Minibinder design against a Vairimorpha thioredoxin-like protein

The site on this thioredoxin-like fold domain-containing protein from Vairimorpha posed a problem of mixed chemistry. Prolines, a cysteine and aromatic rings shared the surface with lysines, arginine and acidic residues, so a binder had to cover nonpolar groups while accommodating the charges beside them.

Target sequence: MFTRKSDCTTFDKVKSYVEKLNEDVLLIFGSTKCPPCRELSRFLDNYNTEKEFVIIDLKKPDFKDMDICREKYGLTAFPTYIVVDKDMNKKIMEIGYKGEEYFEKFINTHFK

Starting minibinder, 87 residues: NPMVEMMIDTTVKMSSQAHFNLIFADDEEKKNRDKDPAIAARAKALMGILRTIIPILKRPIDFLGRIKRPIEVATGTGPEARRARNQ

Structure prediction before any mutation:
Amino acid sequence: MFTRKSDCTTFDKVKSYVEKLNEDVLLIFGSTKCPPCRELSRFLDNYNTEKEFVIIDLKKPDFKDMDICREKYGLTAFPTYIVVDKDMNKKIMEIGYKGEEYFEKFINTHFK
Amino acid sequence: NPMVEMMIDTTVKMSSQAHFNLIFADDEEKKNRDKDPAIAARAKALMGILRTIIPILKRPIDFLGRIKRPIEVATGTGPEARRARNQ
């Protein structure tokens, strides 16, 4: 059972939330105007897993600090997945939605 | 098939980058439309190019996805084949 948080509008809110969790978190950067991002969102809406982890959805235009994150993490694509530690340091970065099988392998590799 | 998976991976990355660049070009155009028309015009031109490229990238992704799934079922290596065997 995983948590999916979509209501962070600024980077400071993301940072505060992750620091309180004190664990690795999956950030997903995207846009409401991005068809691959919508495809990923539909998959996640129906995704069931026994793994406990946190996803934070950061989508333009609701997430206001995309330019800050673009510079901090070197974003070049939507969707982009970034695993961050409690201090917001990037541990891993993956680009694109490559289907359900790939996503599950990615989660199994980086979250327990 | 590792060749098919590598082609899907590369094409998906290119598509994801194209969508990213289109979205930021749109922001650039809107931001500069009244302030700096030359910048807005360049952004709009880039949007046009990206809108042409995105459908071209989509065809290989859709085609490769259609090929990968039947191959996985036939060889018994994909998630669908594993679920079918378990039922």

The starting binder met the target mainly through helix 1. Binder F20 lay against target R70 and the loop from L75 to F78, while binder D9, D26 and D27 formed salt bridges with target K98, K33 and K60, respectively. All structures and outcomes here were computed, and none was checked by experiment. Each trial introduced mutations into the best binder so far, called the parent.

Trial 1. The binder with E5D and G65F was predicted to bind more avidly than the parent. Neither position had touched the target steadily before. Now binder D5 met target Y102 and made a backbone hydrogen bond with it, F65 in helix 2 rested against target K98 and G99, and binder I8 also reached target K98. Wider coverage of this region probably helped, though neither mutation was tested alone. Both were carried forward.

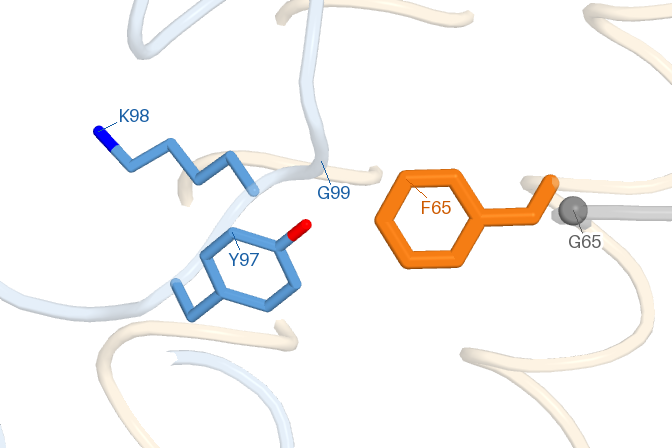
G65F near target Y97, K98 and G99, with the old side chain in gray, the new one in orange and target residues in blue. Here and below, any dashes link polar atoms that lie close in one sampled model; the text goes by what most predictions agree on, which may be fewer bonds.

Trial 2. With D5W, I8V, Q17V and F65I, the binder's hold was predicted to loosen. Binder W5 lay against target K98 and Y102 but lacked the hydrogen bond. The smaller V8 and I65 no longer reached the target, and position 17 still only grazed target T76 and A77. The tryptophan apparently could not make up for the packing lost around target K98, and the parent was kept.

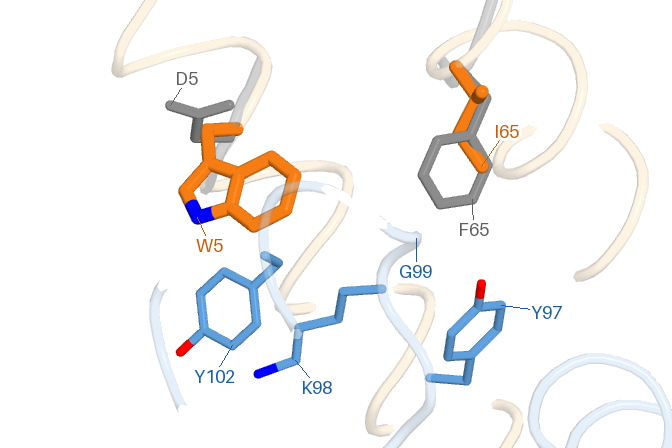
D5W and F65I with target Y97, K98, G99 and Y102.

Trial 3. The predicted affinity with D5N, H19M, F20M and D27T trailed the parent's by a wide margin. In the parent, these positions had engaged target Y102, the P35 and P36 pair, the loop around F78, and K60, respectively. The variant could not be placed reliably, so its contacts were unknown. Disturbing so much of helix 1 at once may explain the loss.

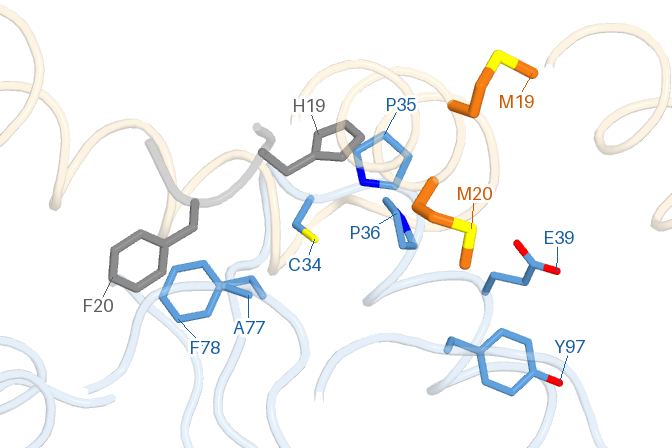
F20M and H19M, laid onto the parent's pose, near target P35, P36, A77 and F78.

Trial 4. The binder carrying H19Q and I67V was expected to bind less avidly than the parent. Binder H19 had covered target P35 and P36, whereas glutamine reached only P36. Position 67 in helix 2 had no steady contact before or after. A flat ring may suit the prolines better, but an effect of I67V within the binder could equally have caused the decline.

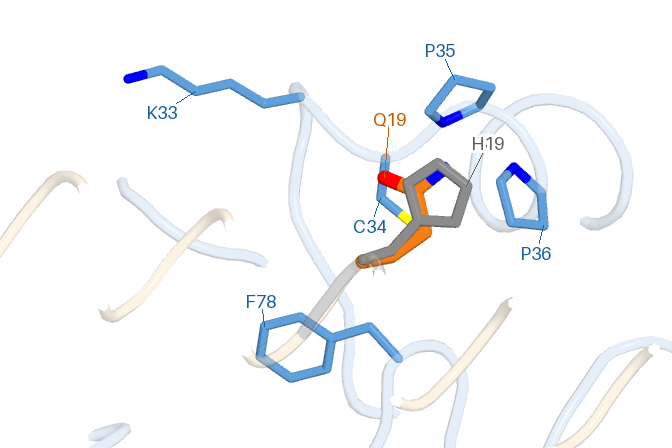
H19Q with target K33, C34, P35, P36 and F78.

Trial 5. With D5E and S16A, the modelled hold stayed about the same. Binder E5 lost contact with target Y102, while binder V12 gained target Y97 and H19 gained target C34. Alanine at position 16 kept the hydrogen bond to target F78, which joined the two backbones and so needed no serine hydroxyl. Gains and losses may have balanced, and neither mutation was kept.

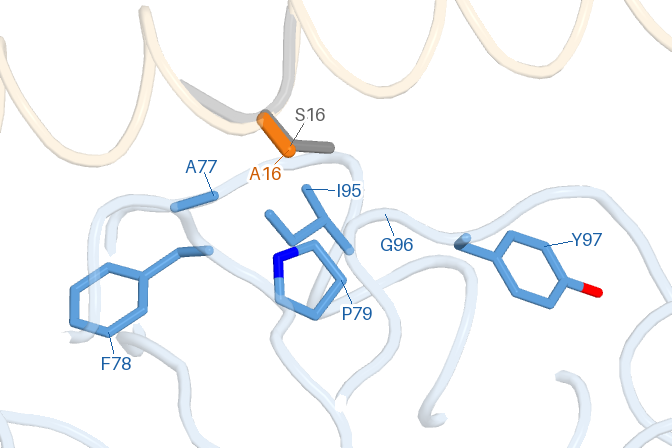
S16A beside target A77 to P79 and I95 to Y97.

Trial 6. The computed affinity with V12N and F20N fell far below the parent's. Binder V12 had sat against target G96 and K98, and binder F20 against target R70 and L75 to F78. No dependable binding geometry emerged for the variant. Burying an amide is costly unless it finds hydrogen bond partners, so the loss of nonpolar character at either or both positions was a likely cause.

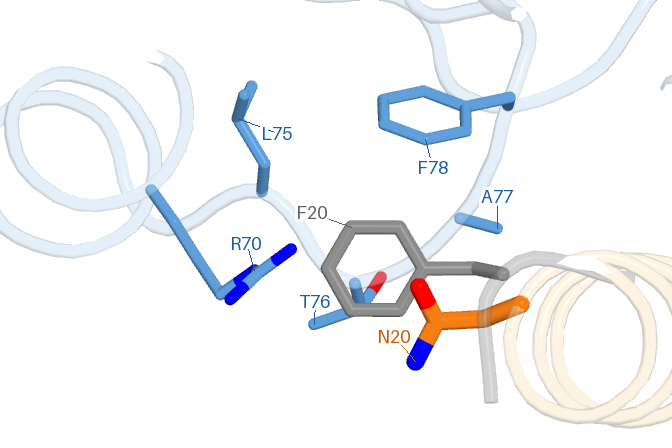
F20N with target R70 and L75 to F78.

Trial 7. The binder with S16A and F24M was predicted to bind about as avidly as the parent. The backbone bond to target F78 again survived, and binder H19 again picked up target C34. Binder F24 had touched target R70 and F78, while methionine retained only R70. A flexible nonpolar side chain therefore seemed tolerable here, but the parent stayed in place.

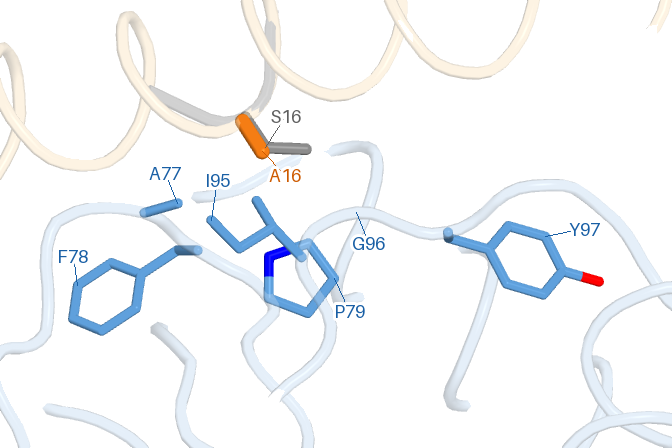
S16A near target A77, F78, P79 and G96.

Trial 8. With D9E, Q17Y, F20W and D27A, the hold was predicted to loosen greatly. The variant had no trustworthy placement on the target. Alanine could not reproduce the salt bridge from binder D27 to target K60, and D9E lengthened the partner of target K98. The bulkier W20 and Y17 may also have crowded target T76 and A77, although these effects could not be separated.

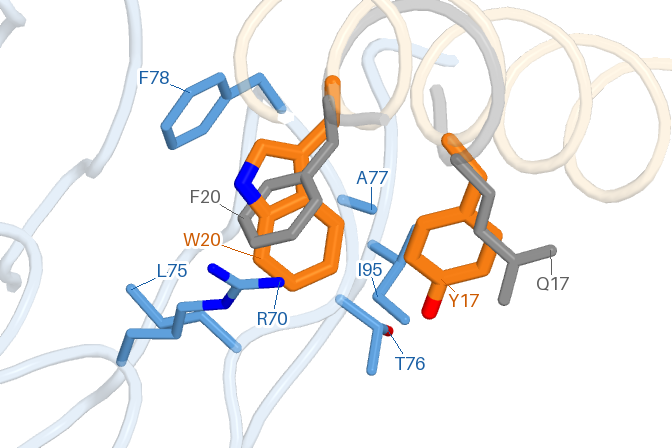
F20W and Q17Y, superimposed on the parent's pose, with target R70, L75 to F78 and I95.

Trial 9. The expected affinity with K13L and K68H trailed that of the parent. Leucine at position 13 touched target I95, as lysine had. In helix 2, binder K68 had formed a salt bridge with target E101, whereas the shorter, mostly uncharged histidine made no steady contact. That lost charge pair was the more visible explanation, though K13L could have contributed.

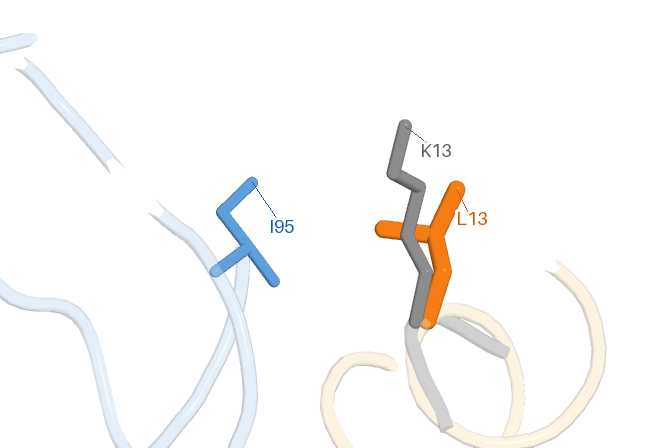
K13L beside target I95.

Trial 10. The binder with D27N and K30R was predicted to bind far less avidly than the parent. The salt bridge from binder D27 to target K60 gave way to glancing contact between N27 and target K60 and D67. Binder K30 had stood near the like charge of target K33, and R30 had no steady contact. Any relief from that repulsion seemed outweighed by the lost salt bridge, although the contacts did not fully explain so large a drop.

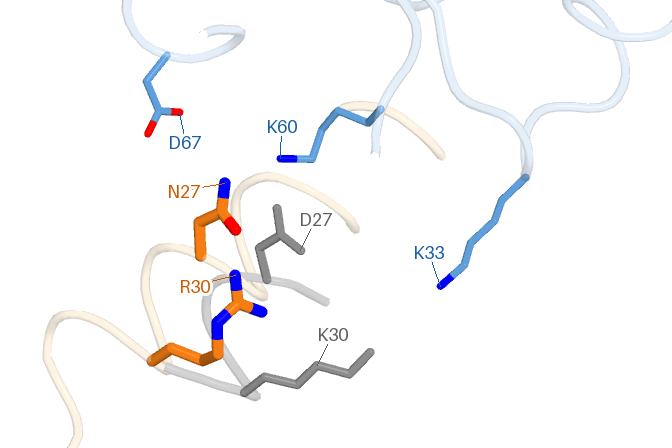
D27N and K30R with target K33, K60 and D67.

Trial 11. With D5E and H19F, the computed hold weakened sharply. The parent had used these positions to engage target Y102, P35 and P36, but the variant yielded no reliable complex. Since D5E had been tolerated alongside S16A in trial 5, suspicion fell mainly on H19F. Phenylalanine is larger than histidine and lacks its polar nitrogens, and it may have fitted poorly beside the prolines.

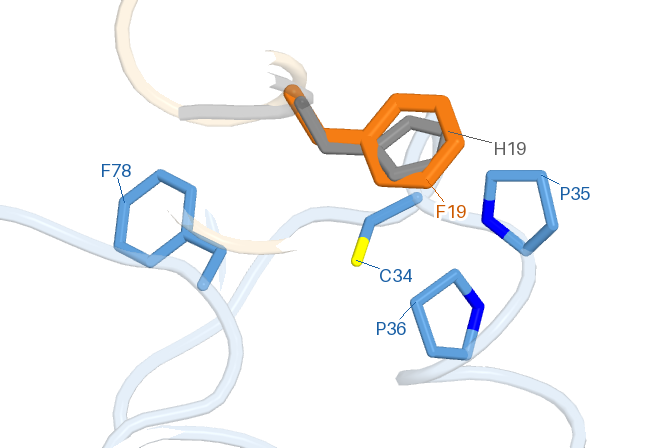
H19F with target C34, P35, P36 and F78.

Trial 12. The predicted affinity with V12T and F20M was lower than the parent's. Binder M20 reached the same target residues as phenylalanine had, while T12 traded valine's fit against target G96 and K98 for a light touch on Y97 and K98. Binder Q17 gained target A77, but binder K68 lost its salt bridge to target E101. Added polarity at position 12 and the missing ring at position 20 were both plausible costs, since reaching the same neighbours need not mean fitting them equally well.

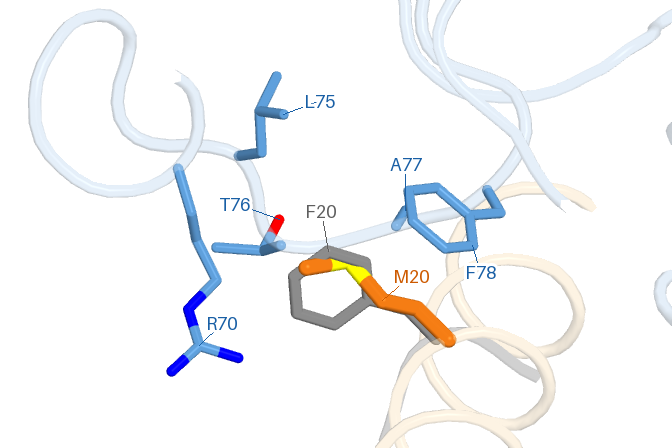
F20M against target R70, L75, T76, A77 and F78.

Trial 13. The binder with I8L and D27G was expected to bind less avidly than the parent. Leucine only brushed target K98, where isoleucine had rested firmly, and glycine abolished the salt bridge to target K60. New contacts from binder H19 to target C34 and binder F24 to target M66 evidently did not compensate. The result again suggested a need for an acid at position 27, although glycine can also destabilize a helix.

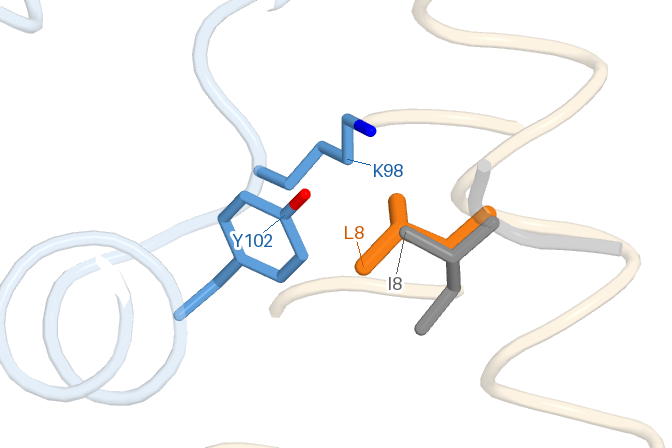
I8L with target K98 and Y102.

Trial 14. With S15Y, Q17K, A38E and G78S, the hold was predicted to tighten. Binder S15 had made no steady contact, but tyrosine reached target P36. Binder K17 settled against target T76 and A77, which glutamine had only skimmed. Aromatic rings stack well on proline, and lysine offers a long nonpolar stem, so these contacts plausibly explained the gain. Binder positions 38 and 78 stayed off the interface, and their share was unknown. All four mutations entered the new parent.

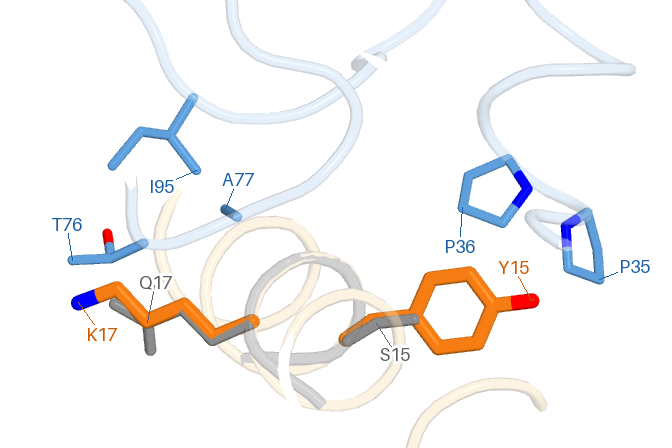
Q17K and S15Y with target P35, P36, T76, A77 and I95.

Trial 15. The modelled affinity with Y15E, S16E, F24H and F65Y fell far short of the parent's. No credible bound arrangement was found. The mutations removed the ring beside target P36 and added polarity to those facing target R70, F78 and K98. They also put a long, charged side chain where the binder's backbone bonded to target F78, probably a tight space. Any of these could have contributed.

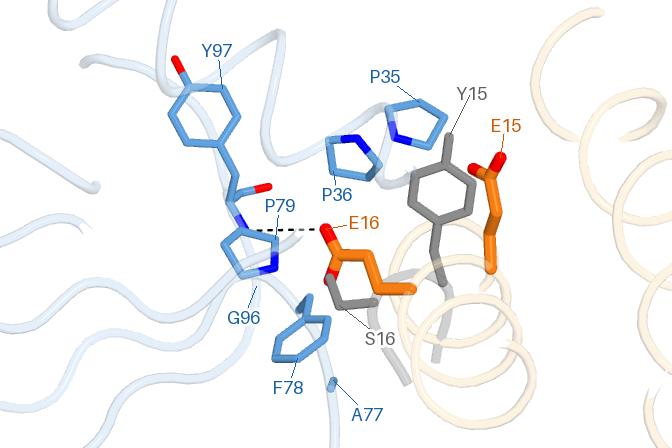
S16E and Y15E near target P35, P36, A77 to P79, G96 and Y97.

Trial 16. The binder with T52I and P60Q was predicted to bind more avidly than the parent. Neither helix 2 position touched the target steadily, before or after. Elsewhere, binder F65 gained target Y102, while binder D5 and D9 lost packing against target Y102 and K98, respectively. These shifts did not clearly explain the gain. Replacing a helical proline or adding a nonpolar side chain may have steadied the binder's fold. Both mutations were carried forward.

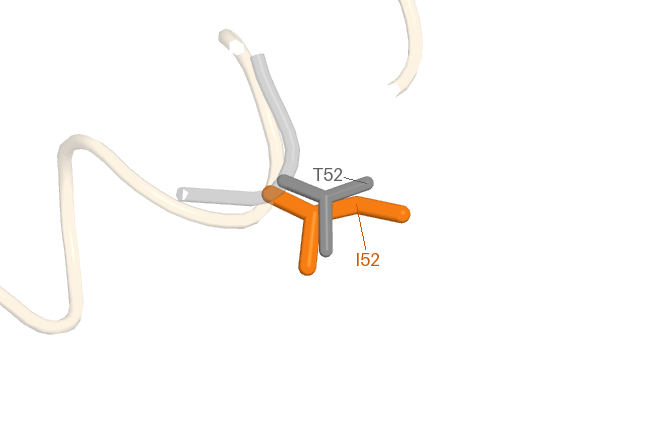
T52I, with no target residue close enough to be drawn.

Trial 17. With H19Q, A43N, G48K and P70A, the expected hold was essentially unchanged. Binder Q19 again kept target P36 and lost P35, and the other mutated positions remained out of contact. A new salt bridge from binder R82 to target E101 may have offset a loss, or glutamine may simply have cost little. The parent was retained.

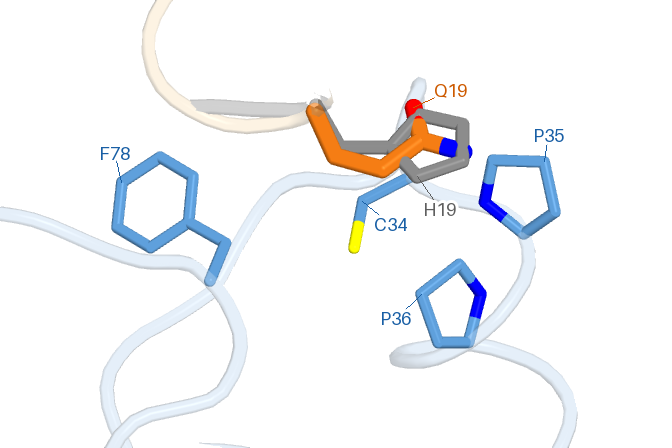
H19Q beside target C34, P35, P36 and F78.

Trial 18. The predicted affinity with K17R and H19Q roughly equalled the parent's. Arginine made only light contact with target T76, A77 and I95, where lysine had lain against T76 and A77, and binder Q19 once more gave up target P35. That proline contact thus appeared dispensable in this background, which cautioned against blaming H19Q alone for trial 4. Neither mutation was kept.

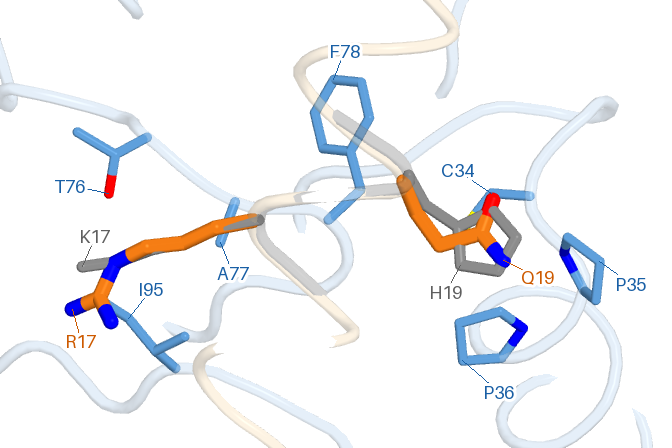
H19Q and K17R with target C34 to P36, T76 to F78 and I95.

The best design came from trial 16 and carried E5D, S15Y, Q17K, A38E, T52I, P60Q, G65F and G78S. It was predicted to bind far better than the starting design, and its interface was modelled with confidence.

Final sequence: NPMVDMMIDTTVKMYSKAHFNLIFADDEEKKNRDKDPEIAARAKALMGILRIIIPILKRQIDFLFRIKRPIEVATGTSPEARRARNQ

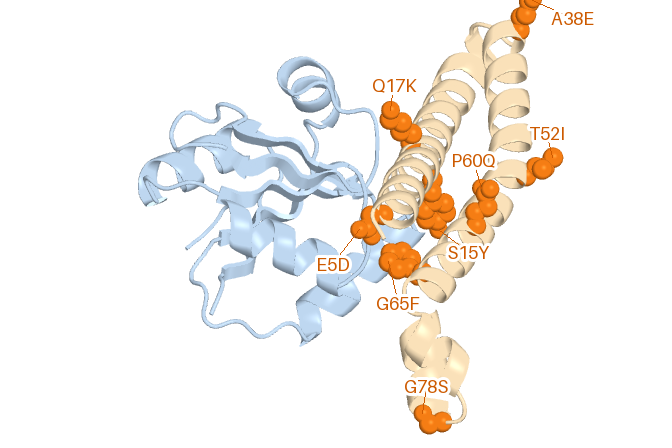
The final complex, with the target in pale blue, the binder in pale orange and side chains that differ from the start as orange spheres.

The predictions favored a binder whose first helix presented a nonpolar centre: phenylalanine at position 20 against target R70 and L75 to F78, valine at 12 against target G96 and K98, and hydrophobic residues at 23 and 24. A small serine or alanine at 16 accommodated the backbone bond to target F78. Histidine at 19 suited the target's prolines, with glutamine tolerated in later parents, and tyrosine at 15 and lysine at 17 extended the covered surface.

Around that centre, the favored design paired binder D9, D26 and D27 with target K98, K33 and K60. Binder I8 and F65 covered target K98, binder D5 and K68 hydrogen bonded to target Y102, and binder R69 supplied the final salt bridge to target E101. Because mutations always came in groups, individual effects remained inferences. Still, every variant that replaced binder F20, V12 or I8, removed the charge at 27, or put phenylalanine at 19 or glutamate at 16 was predicted to bind more weakly, which made these the main changes to avoid.